The target is DNA topoisomerase IV from Gilvibacter.

Target sequence: MPYQTQISKLFFGLLAFAAISCKEQPKTCESFHQGIFEINRPADDYAVRIERKDSLQIETNLNTGVVTKAIVRWDNICNYQLEYIESTSEHAVNLIGKVLIVRIVSISGDSYTYEAVLRGTQTVTKGVITAVD

Starting nanobody (VHH), numbered sequentially along the chain: EVQLVESGGGLVQPGGSLRLSCAASGFTFSEYDMSWVRQAPGKGLEWVATIYAAIRIADYVDSVKGRFTISRDNAKKSLYLQMNSLRAEDTAVYYCAKRDSKSNGFGSRGQGTLVTVSS

Structure prediction before any mutation:
């Protein structure tokens, strides 16, 4: 009932109020510990669907169909590690056994901005991951 | 057949910059980790940098961290090395290398491009 009242006040903004009604509480880092996510970076020809459940992250490259699996370990509510353990690409052997250290640095709606560094290196990579259904 | 063609080398003074390019063909470029390796006069091959295909992360030998940037453009099938703050010890032939899954990063490479850093 409150959604209909909000919608009638702003008919041209109906989609905006519907989007607001789906986000009644701000997300925290814990909101991203499980779920389905996407990375979409068309300038890098990089689109990935991520399923994160328990201690496993399954990454599917949407352009190639390659599936890569990692063990997820949360160091605290906003920091996690990915240990890459297998891939359907025979060309990804140099990734297996590597650990990516990830920090969530900000949250906006269903998205978080992260900083990532391969363990034993200093080059920080930044990006955005978005929760999807 | 795999082909890798490096370009962009030359003579530059210490503190200068160069951008190396590598044009790739004969394989699905986007699926392979790519590296730069170099060979200084009288020395063996030294790994310089790698950019991973699956996770878009780069890694560097300690001596070039903060000065060199590896990048790739999968649509153009091209690999790049931006080299800043060059030093005499960076003098080498630089090779673009396709990382084989089983050969520890020294798979197919091109003929190289010479970088000379001298006053």
């Amino acid at each position: 009932m409150p959604y209909q009242t909000q919608i009638s006040k702003l008919f041209f903004g109906l989609l905006a109020f519907a989007a607001i009604s789906c986000k009644e509480q701000p997300k925290t880092c814990e909101s991203f510990h499980q779920g389905i996510f996407e990375i979409n970076r068309p300038a890098d020809d990089y689109a990935v669907r991520i399923e994160r459940k328990d201690s496993l992250q399954i990454e599917t490259n949407l352009n190639t169909g390659v599936v890569t699996k990692a063990i997820v370990r949360w160091d605290n509510i906003c920091n996690y590690q990915l240990e890459y353990i297998e891939s359907t690409s025979e060309h990804a052997v140099n990734l297996i056994g590597k650990v990516l250290i990830v920090r969530i640095v900000s949250i906006s709606g269903d998205s978080y901005t992260y900083e990532a560094v391969l363990r034993g290196t200093q080059t920080v990579t930044k990006g955005v991951i978005t929760a999807v259904d | 057949e795999v082909q890798l063609v490096e370009s962009g080398g030359g003579l530059v003074q210490p503190g200068g910059s160069l951008r190396l390019s590598c044009a790739a063909s004969g394989f699905t470029f986007s699926e392979y980790d790519m590296s730069w390796v170099r060979q200084a006069p009288g020395k063996g091959l030294e790994w310089v940098a790698t950019i991973y295909a699956a996770i878009r992360i780069a890694d560097y030998v300690d001596s070039v961290k903060g000065r060199f940037t590896i990048s790739r453009d999968n649509a153009k099938k091209s690999l790049y090395l931006q080299m800043n703050s060059l030093r005499a010890e960076d003098t080498a032939v630089y090779y673009c290398a396709k990382r084989d899954s089983k050969s520890n990063g020294f798979g197919s490479r091109g003929q190289g491009t010479l970088v000379t850093v001298s006053s």

All structures and binding effects described here are computed predictions, not laboratory measurements.

Round 1. What does Tyr32Phe, in the binder's CDR1 loop, do?

Prediction: Predicted affinity is about the same. Tyr32 both stacks against target His91 and hydrogen bonds to it. Phenylalanine keeps the ring contact without the hydroxyl, so that bond appears dispensable. The starting design remains the parent, the best so far.

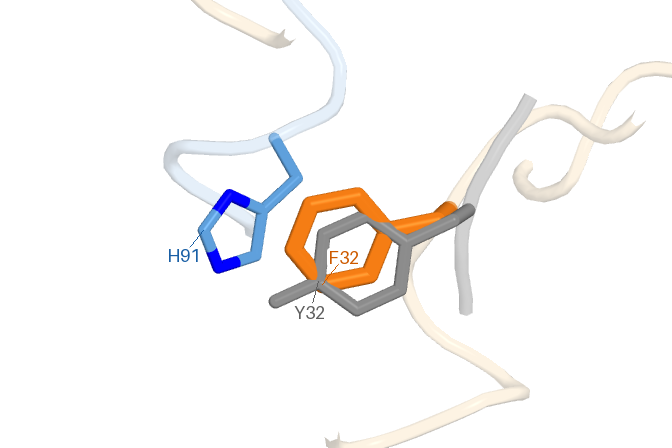
Tyr32Phe beside target His91, with the old side chain gray, the new one orange and target residues blue. These views use one predicted model apiece and draw its polar contacts as dashes; the text goes by what most predictions agree on, which may be fewer bonds.

Round 2. How do Tyr32Lys and Asp33Pro fare together in CDR1?

Prediction: This variant is far less likely to bind, by the model. In the parent, Tyr32 holds target His91 and Asp33 grazes target Asn94, but the variant cannot be placed reliably. Either losing the ring or replacing the aspartate could be responsible. Both mutations are dropped.

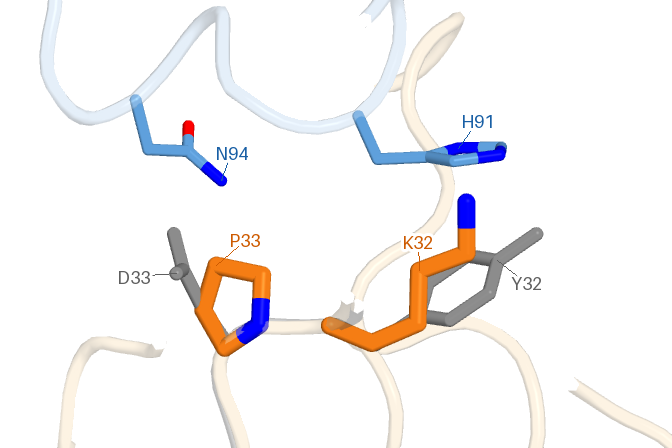
Tyr32Lys and Asp33Pro laid onto the parent's pose, near target His91 and Asn94.

Round 3. What about Asp33Arg alone?

Prediction: Predicted affinity is far lower, and no trustworthy binding arrangement emerges. A short acidic side chain becomes long and basic, yet the aspartate's faint contact with target Asn94 does not explain so large a loss. The parent stays.

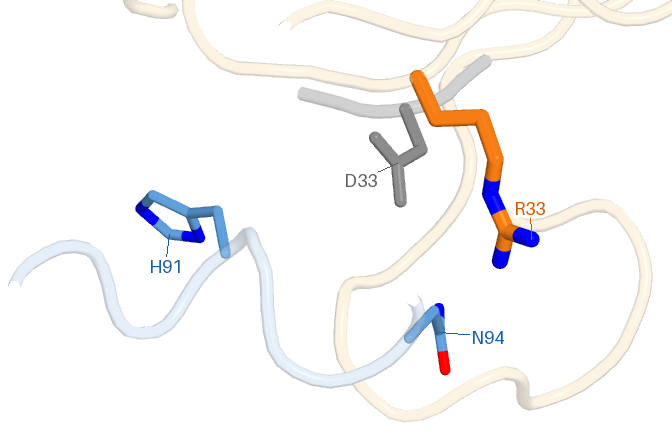
Asp33Arg with target His91 and Asn94.

Round 4. What follows from Arg56Met in CDR2 with Asp100Gln in CDR3?

Prediction: The modelled interface holds level. Met56 gives up arginine's hydrogen bond to the backbone of target Asp44, but lies against that residue and target Tyr46, which may compensate. Gln100 only brushes target Val93 and Asn94, much as aspartate brushes Asn94. Neither mutation is kept.

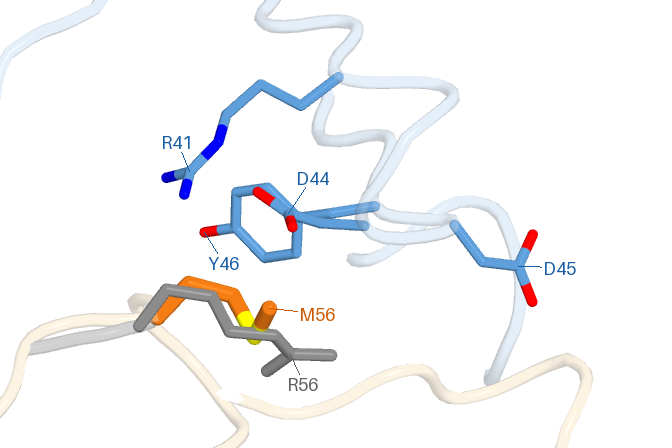
Arg56Met among target Arg41, Asp44, Asp45 and Tyr46.

Round 5. How does CDR2 respond to Ile55Leu and Ala58Val?

Prediction: The modelled interface deteriorates. Ile55 nestles against target Tyr84 and Leu95, whereas Leu55 makes a backbone hydrogen bond to target Tyr46 instead. Val58 meets target Thr123 more fully than alanine does. The lost hydrophobic packing is a plausible cause, although the pair does not isolate it. The parent is unchanged.

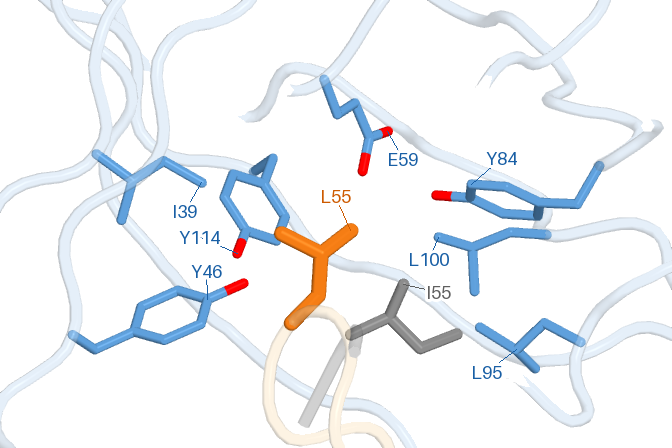
Ile55Leu with target residues including Tyr46, Tyr84 and Leu95.

Round 6. What comes of Ala54Phe in CDR2 with Ser103Gly in CDR3?

Prediction: Predicted affinity is higher. Ala54 scarcely reaches target Tyr46 and Leu95, while the phenyl ring spreads across target Val66, Ser89, His91 and Ala92. Binder Ala75 and Arg99 gain contacts with target Asp45 and Asn94, respectively, though binder Arg56 now lies near the like-charged target Arg41. Position 103 has no lasting contact before or after, so added packing is the likelier explanation, but a contribution from glycine cannot be excluded. Both mutations enter the new parent.

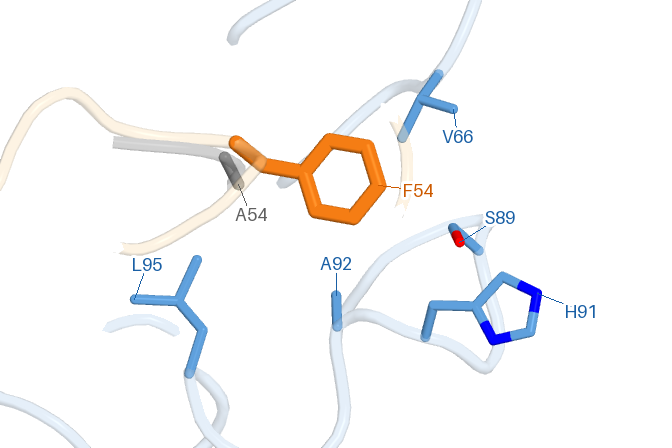
Ala54Phe with target Val66, Ser89, His91, Ala92 and Leu95.

Round 7. Does Phe54Leu make a difference?

Prediction: By the model, binding is about as likely as before. Leucine covers less of the ring's patch, touching target Ala92 and Leu95, and its backbone hydrogen bonds to target Tyr46. Binder Asp33 also gains a hydrogen bond to target Asn94. These gains may offset the losses. Phe54 stays.

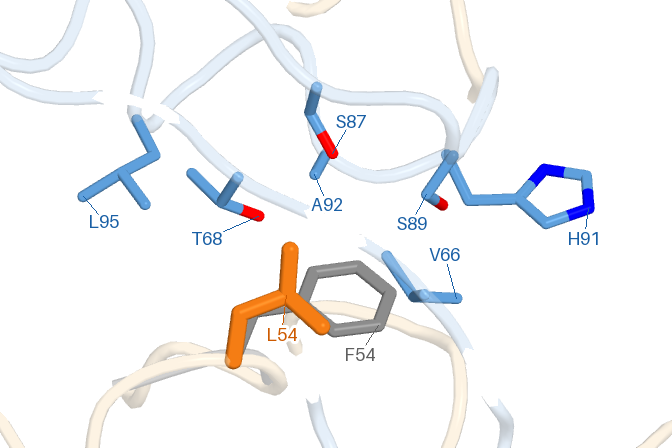
Phe54Leu with target residues including His91, Ala92 and Leu95.

Round 8. Back in CDR1, what is the effect of Asp33Thr?

Prediction: Predicted affinity is much lower, and the model finds no dependable placement. Asp33 only skims target His91 and Asn94. Since every replacement so far fares badly, it may support the binder's loop shape or charge balance, which these contacts cannot establish. The parent keeps aspartate.

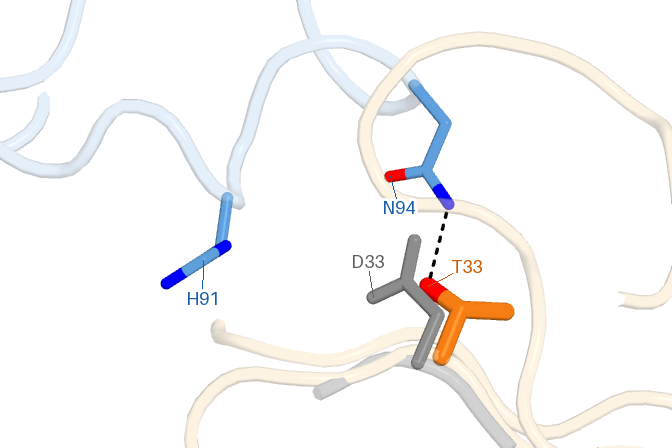
Asp33Thr near target His91 and Asn94.

Round 9. What happens with Phe54Ile and Ile55Arg in CDR2?

Prediction: The variant is less likely to bind, by the model. Ile54 leaves the ring's patch for target Thr68, Tyr84 and Leu95, the last two being Ile55's partners in the parent. Arg55 lands against target Ile39, Leu100 and Tyr114, close to target Arg52. Placing a charge in largely nonpolar surroundings near a like charge is probably costly. Neither mutation carries forward.

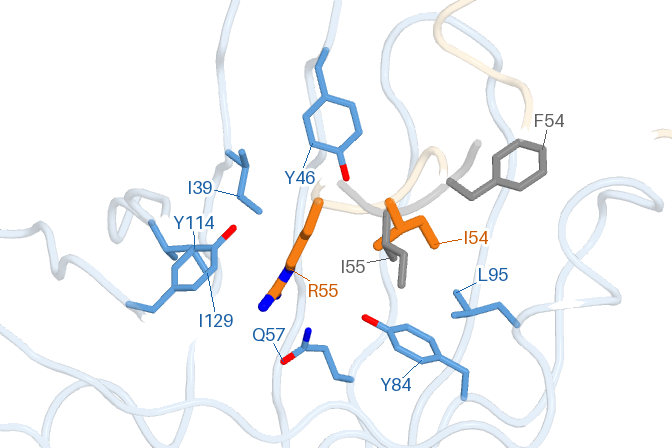
Phe54Ile and Ile55Arg with target residues including Ile39, Tyr84, Leu95 and Tyr114.

Round 10. How does Phe54Val compare with the parent?

Prediction: Predicted affinity hardly moves. Valine trades the ring's contacts for target Thr68 and Leu95, plus a backbone hydrogen bond to target Tyr46. As with leucine, a smaller hydrophobic side chain seems to find a comparable fit. The parent stands.

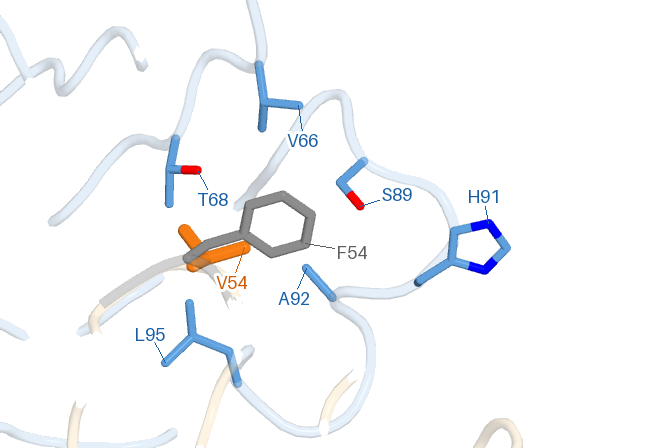
Phe54Val with target residues including Val66, Thr68 and Leu95.

Round 11. What does Arg56Pro do in CDR2?

Prediction: The modelled interface improves. Proline still rests on target Tyr46 and removes the positive charge near target Arg41. Binder Glu31 gains a hydrogen bond to target Ser89, binder Asp59 meets target Thr123, and binder Ile57 exchanges target Thr125 for Ala116. Relief of repulsion may help, but uncharged methionine brought no gain in round 4's pair, so proline's rigid backbone may also matter. This becomes the parent.

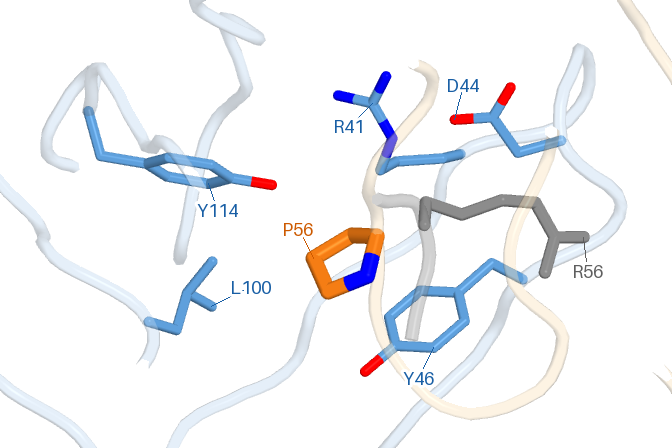
Arg56Pro with target residues including Arg41, Asp44 and Tyr46.

Round 12. And Ala58Val, this time by itself?

Prediction: The design is more likely to bind, by the model. Both residues make a backbone hydrogen bond to target Thr125, and binder Asn74 loses a bond to the backbone of target Asp45, so the contacts do not explain the gain. Valine's preference for extended backbones might steady this stretch. Round 5's loss may then reflect Ile55Leu or the earlier parent. Val58 is carried forward.

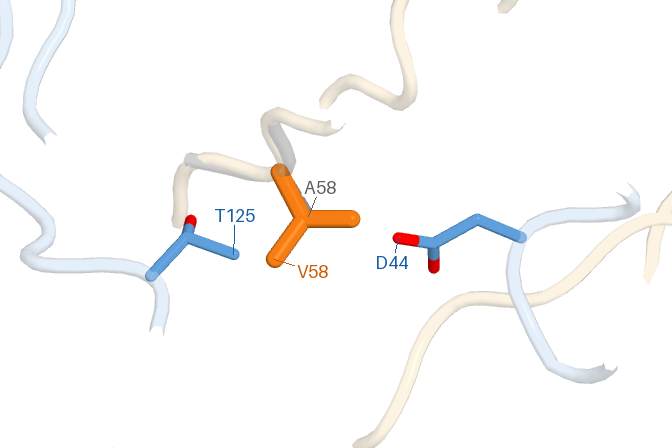
Ala58Val near target Asp44 and Thr125.

Round 13. What results from Ile51Gly and Ile55Pro, both in CDR2?

Prediction: The modelled interface deteriorates sharply. Gly51 loses isoleucine's contact with target Asp44. Pro55 still meets target Tyr84 and Leu95, but no longer Leu118. The binder shifts, its Phe54 leaving target Val66 and Ser89 and its Glu31 losing the bond to Ser89. Flexible glycine and constrained proline could each reshape the loop. Both are discarded.

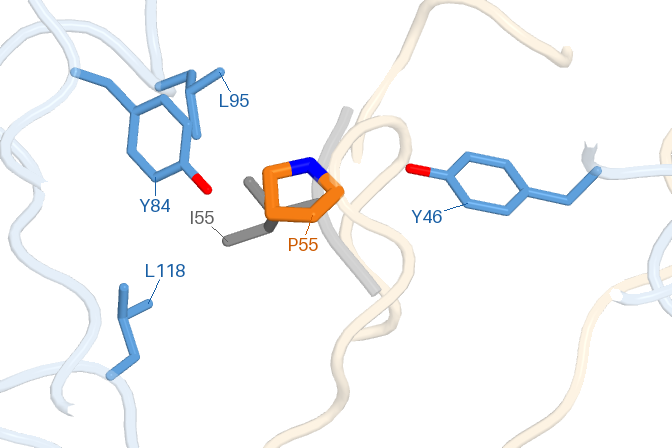
Ile55Pro with target Tyr46, Tyr84, Leu95 and Leu118.

Round 14. How do Glu31Lys in CDR1 and Phe54Leu in CDR2 combine?

Prediction: Predicted affinity is far lower. Lys31 stays against target His91 but lacks the hydrogen bond to target Ser89, while Leu54 retains only target Ala92 and Leu95. Binder Val58 also loses its bond to target Thr125. Phe54Leu was neutral in round 7, which points toward the charge reversal, though that parent was different. The current parent remains.

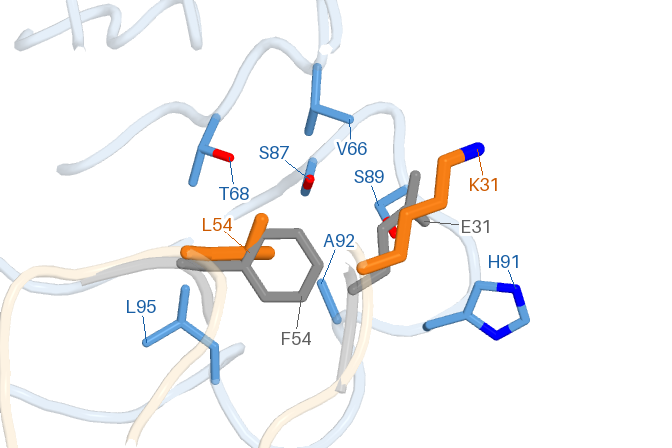
Glu31Lys and Phe54Leu with target residues including Ser89, His91, Ala92 and Leu95.

Round 15. What about Phe54Asp with Val58Thr in CDR2?

Prediction: By the model, this variant is much less likely to bind. Asp54 keeps only target Leu95 from the ring's patch, and binder Glu31 loses its bond to target Ser89. Thr58 preserves the backbone bond to target Thr125. A charge against a largely nonpolar surface is the likelier problem, though threonine may contribute. Neither is adopted.

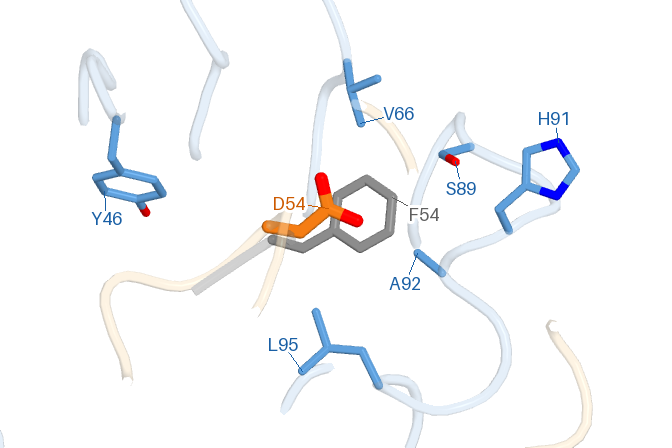
Phe54Asp with target residues including Val66, Ser89, Ala92 and Leu95.

Round 16. What does Asp100Ser change in CDR3?

Prediction: The modelled interface is essentially as good as before. Either residue hydrogen bonds to target Asn94 through its own backbone, which probably makes the side chain less important. The parent is retained.

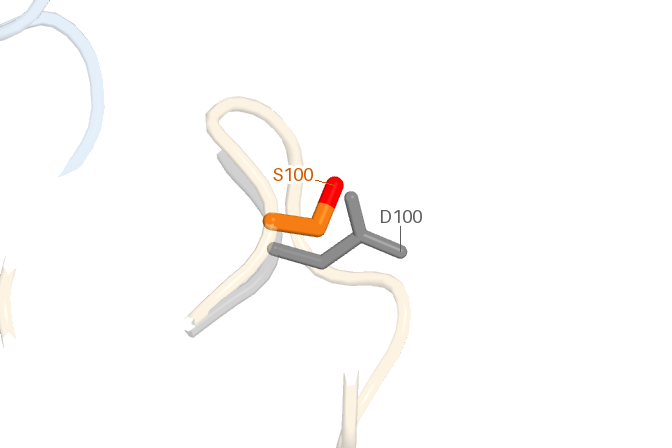
Asp100Ser, with no target residue close enough to be drawn.

The best design is the one from round 12, carrying Ala54Phe, Arg56Pro, Ala58Val and Ser103Gly. Its predicted affinity is far higher than the starting design's, and its interface is modelled with confidence.

Final sequence: EVQLVESGGGLVQPGGSLRLSCAASGFTFSEYDMSWVRQAPGKGLEWVATIYAFIPIVDYVDSVKGRFTISRDNAKKSLYLQMNSLRAEDTAVYYCAKRDSKGNGFGSRGQGTLVTVSS

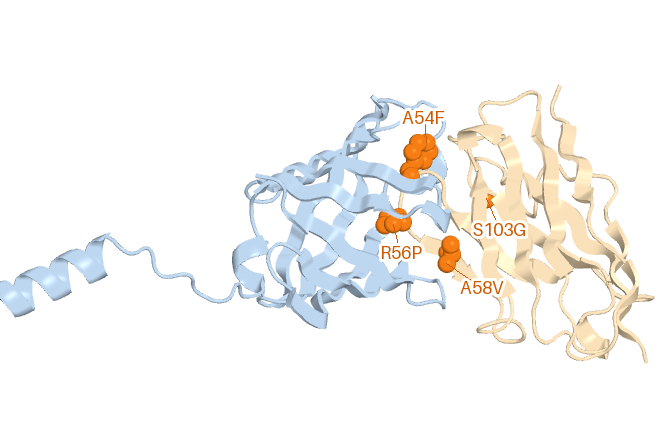
The final complex, with the target pale blue, the binder pale orange and side chains that differ from the start as orange spheres.

Against this target, the predictions favor a largely hydrophobic CDR2. Binder Phe54 covers target Val66, Ser89, His91, Ala92 and Leu95, although leucine or valine serves about as well in an earlier parent. Binder Ile55 fits target Tyr84, Leu95 and Leu118, and binder Ile57 meets target Leu100 and Ala116. Proline is favored at binder position 56, against target Tyr46, and valine at 58, where binder residues 58 to 60 hydrogen bond along target Thr123 and Thr125.

In CDR1, the predictions favor Glu31 for target Ser89, an aromatic ring at 32 for target His91, and Asp33 despite its sparse contacts. Binder position 100 appears tolerant. They disfavor replacing Asp33 and, on the less certain evidence of paired mutations, lysine at binder position 31, charge at 54 or 55, other replacements of Ile55, and glycine at 51.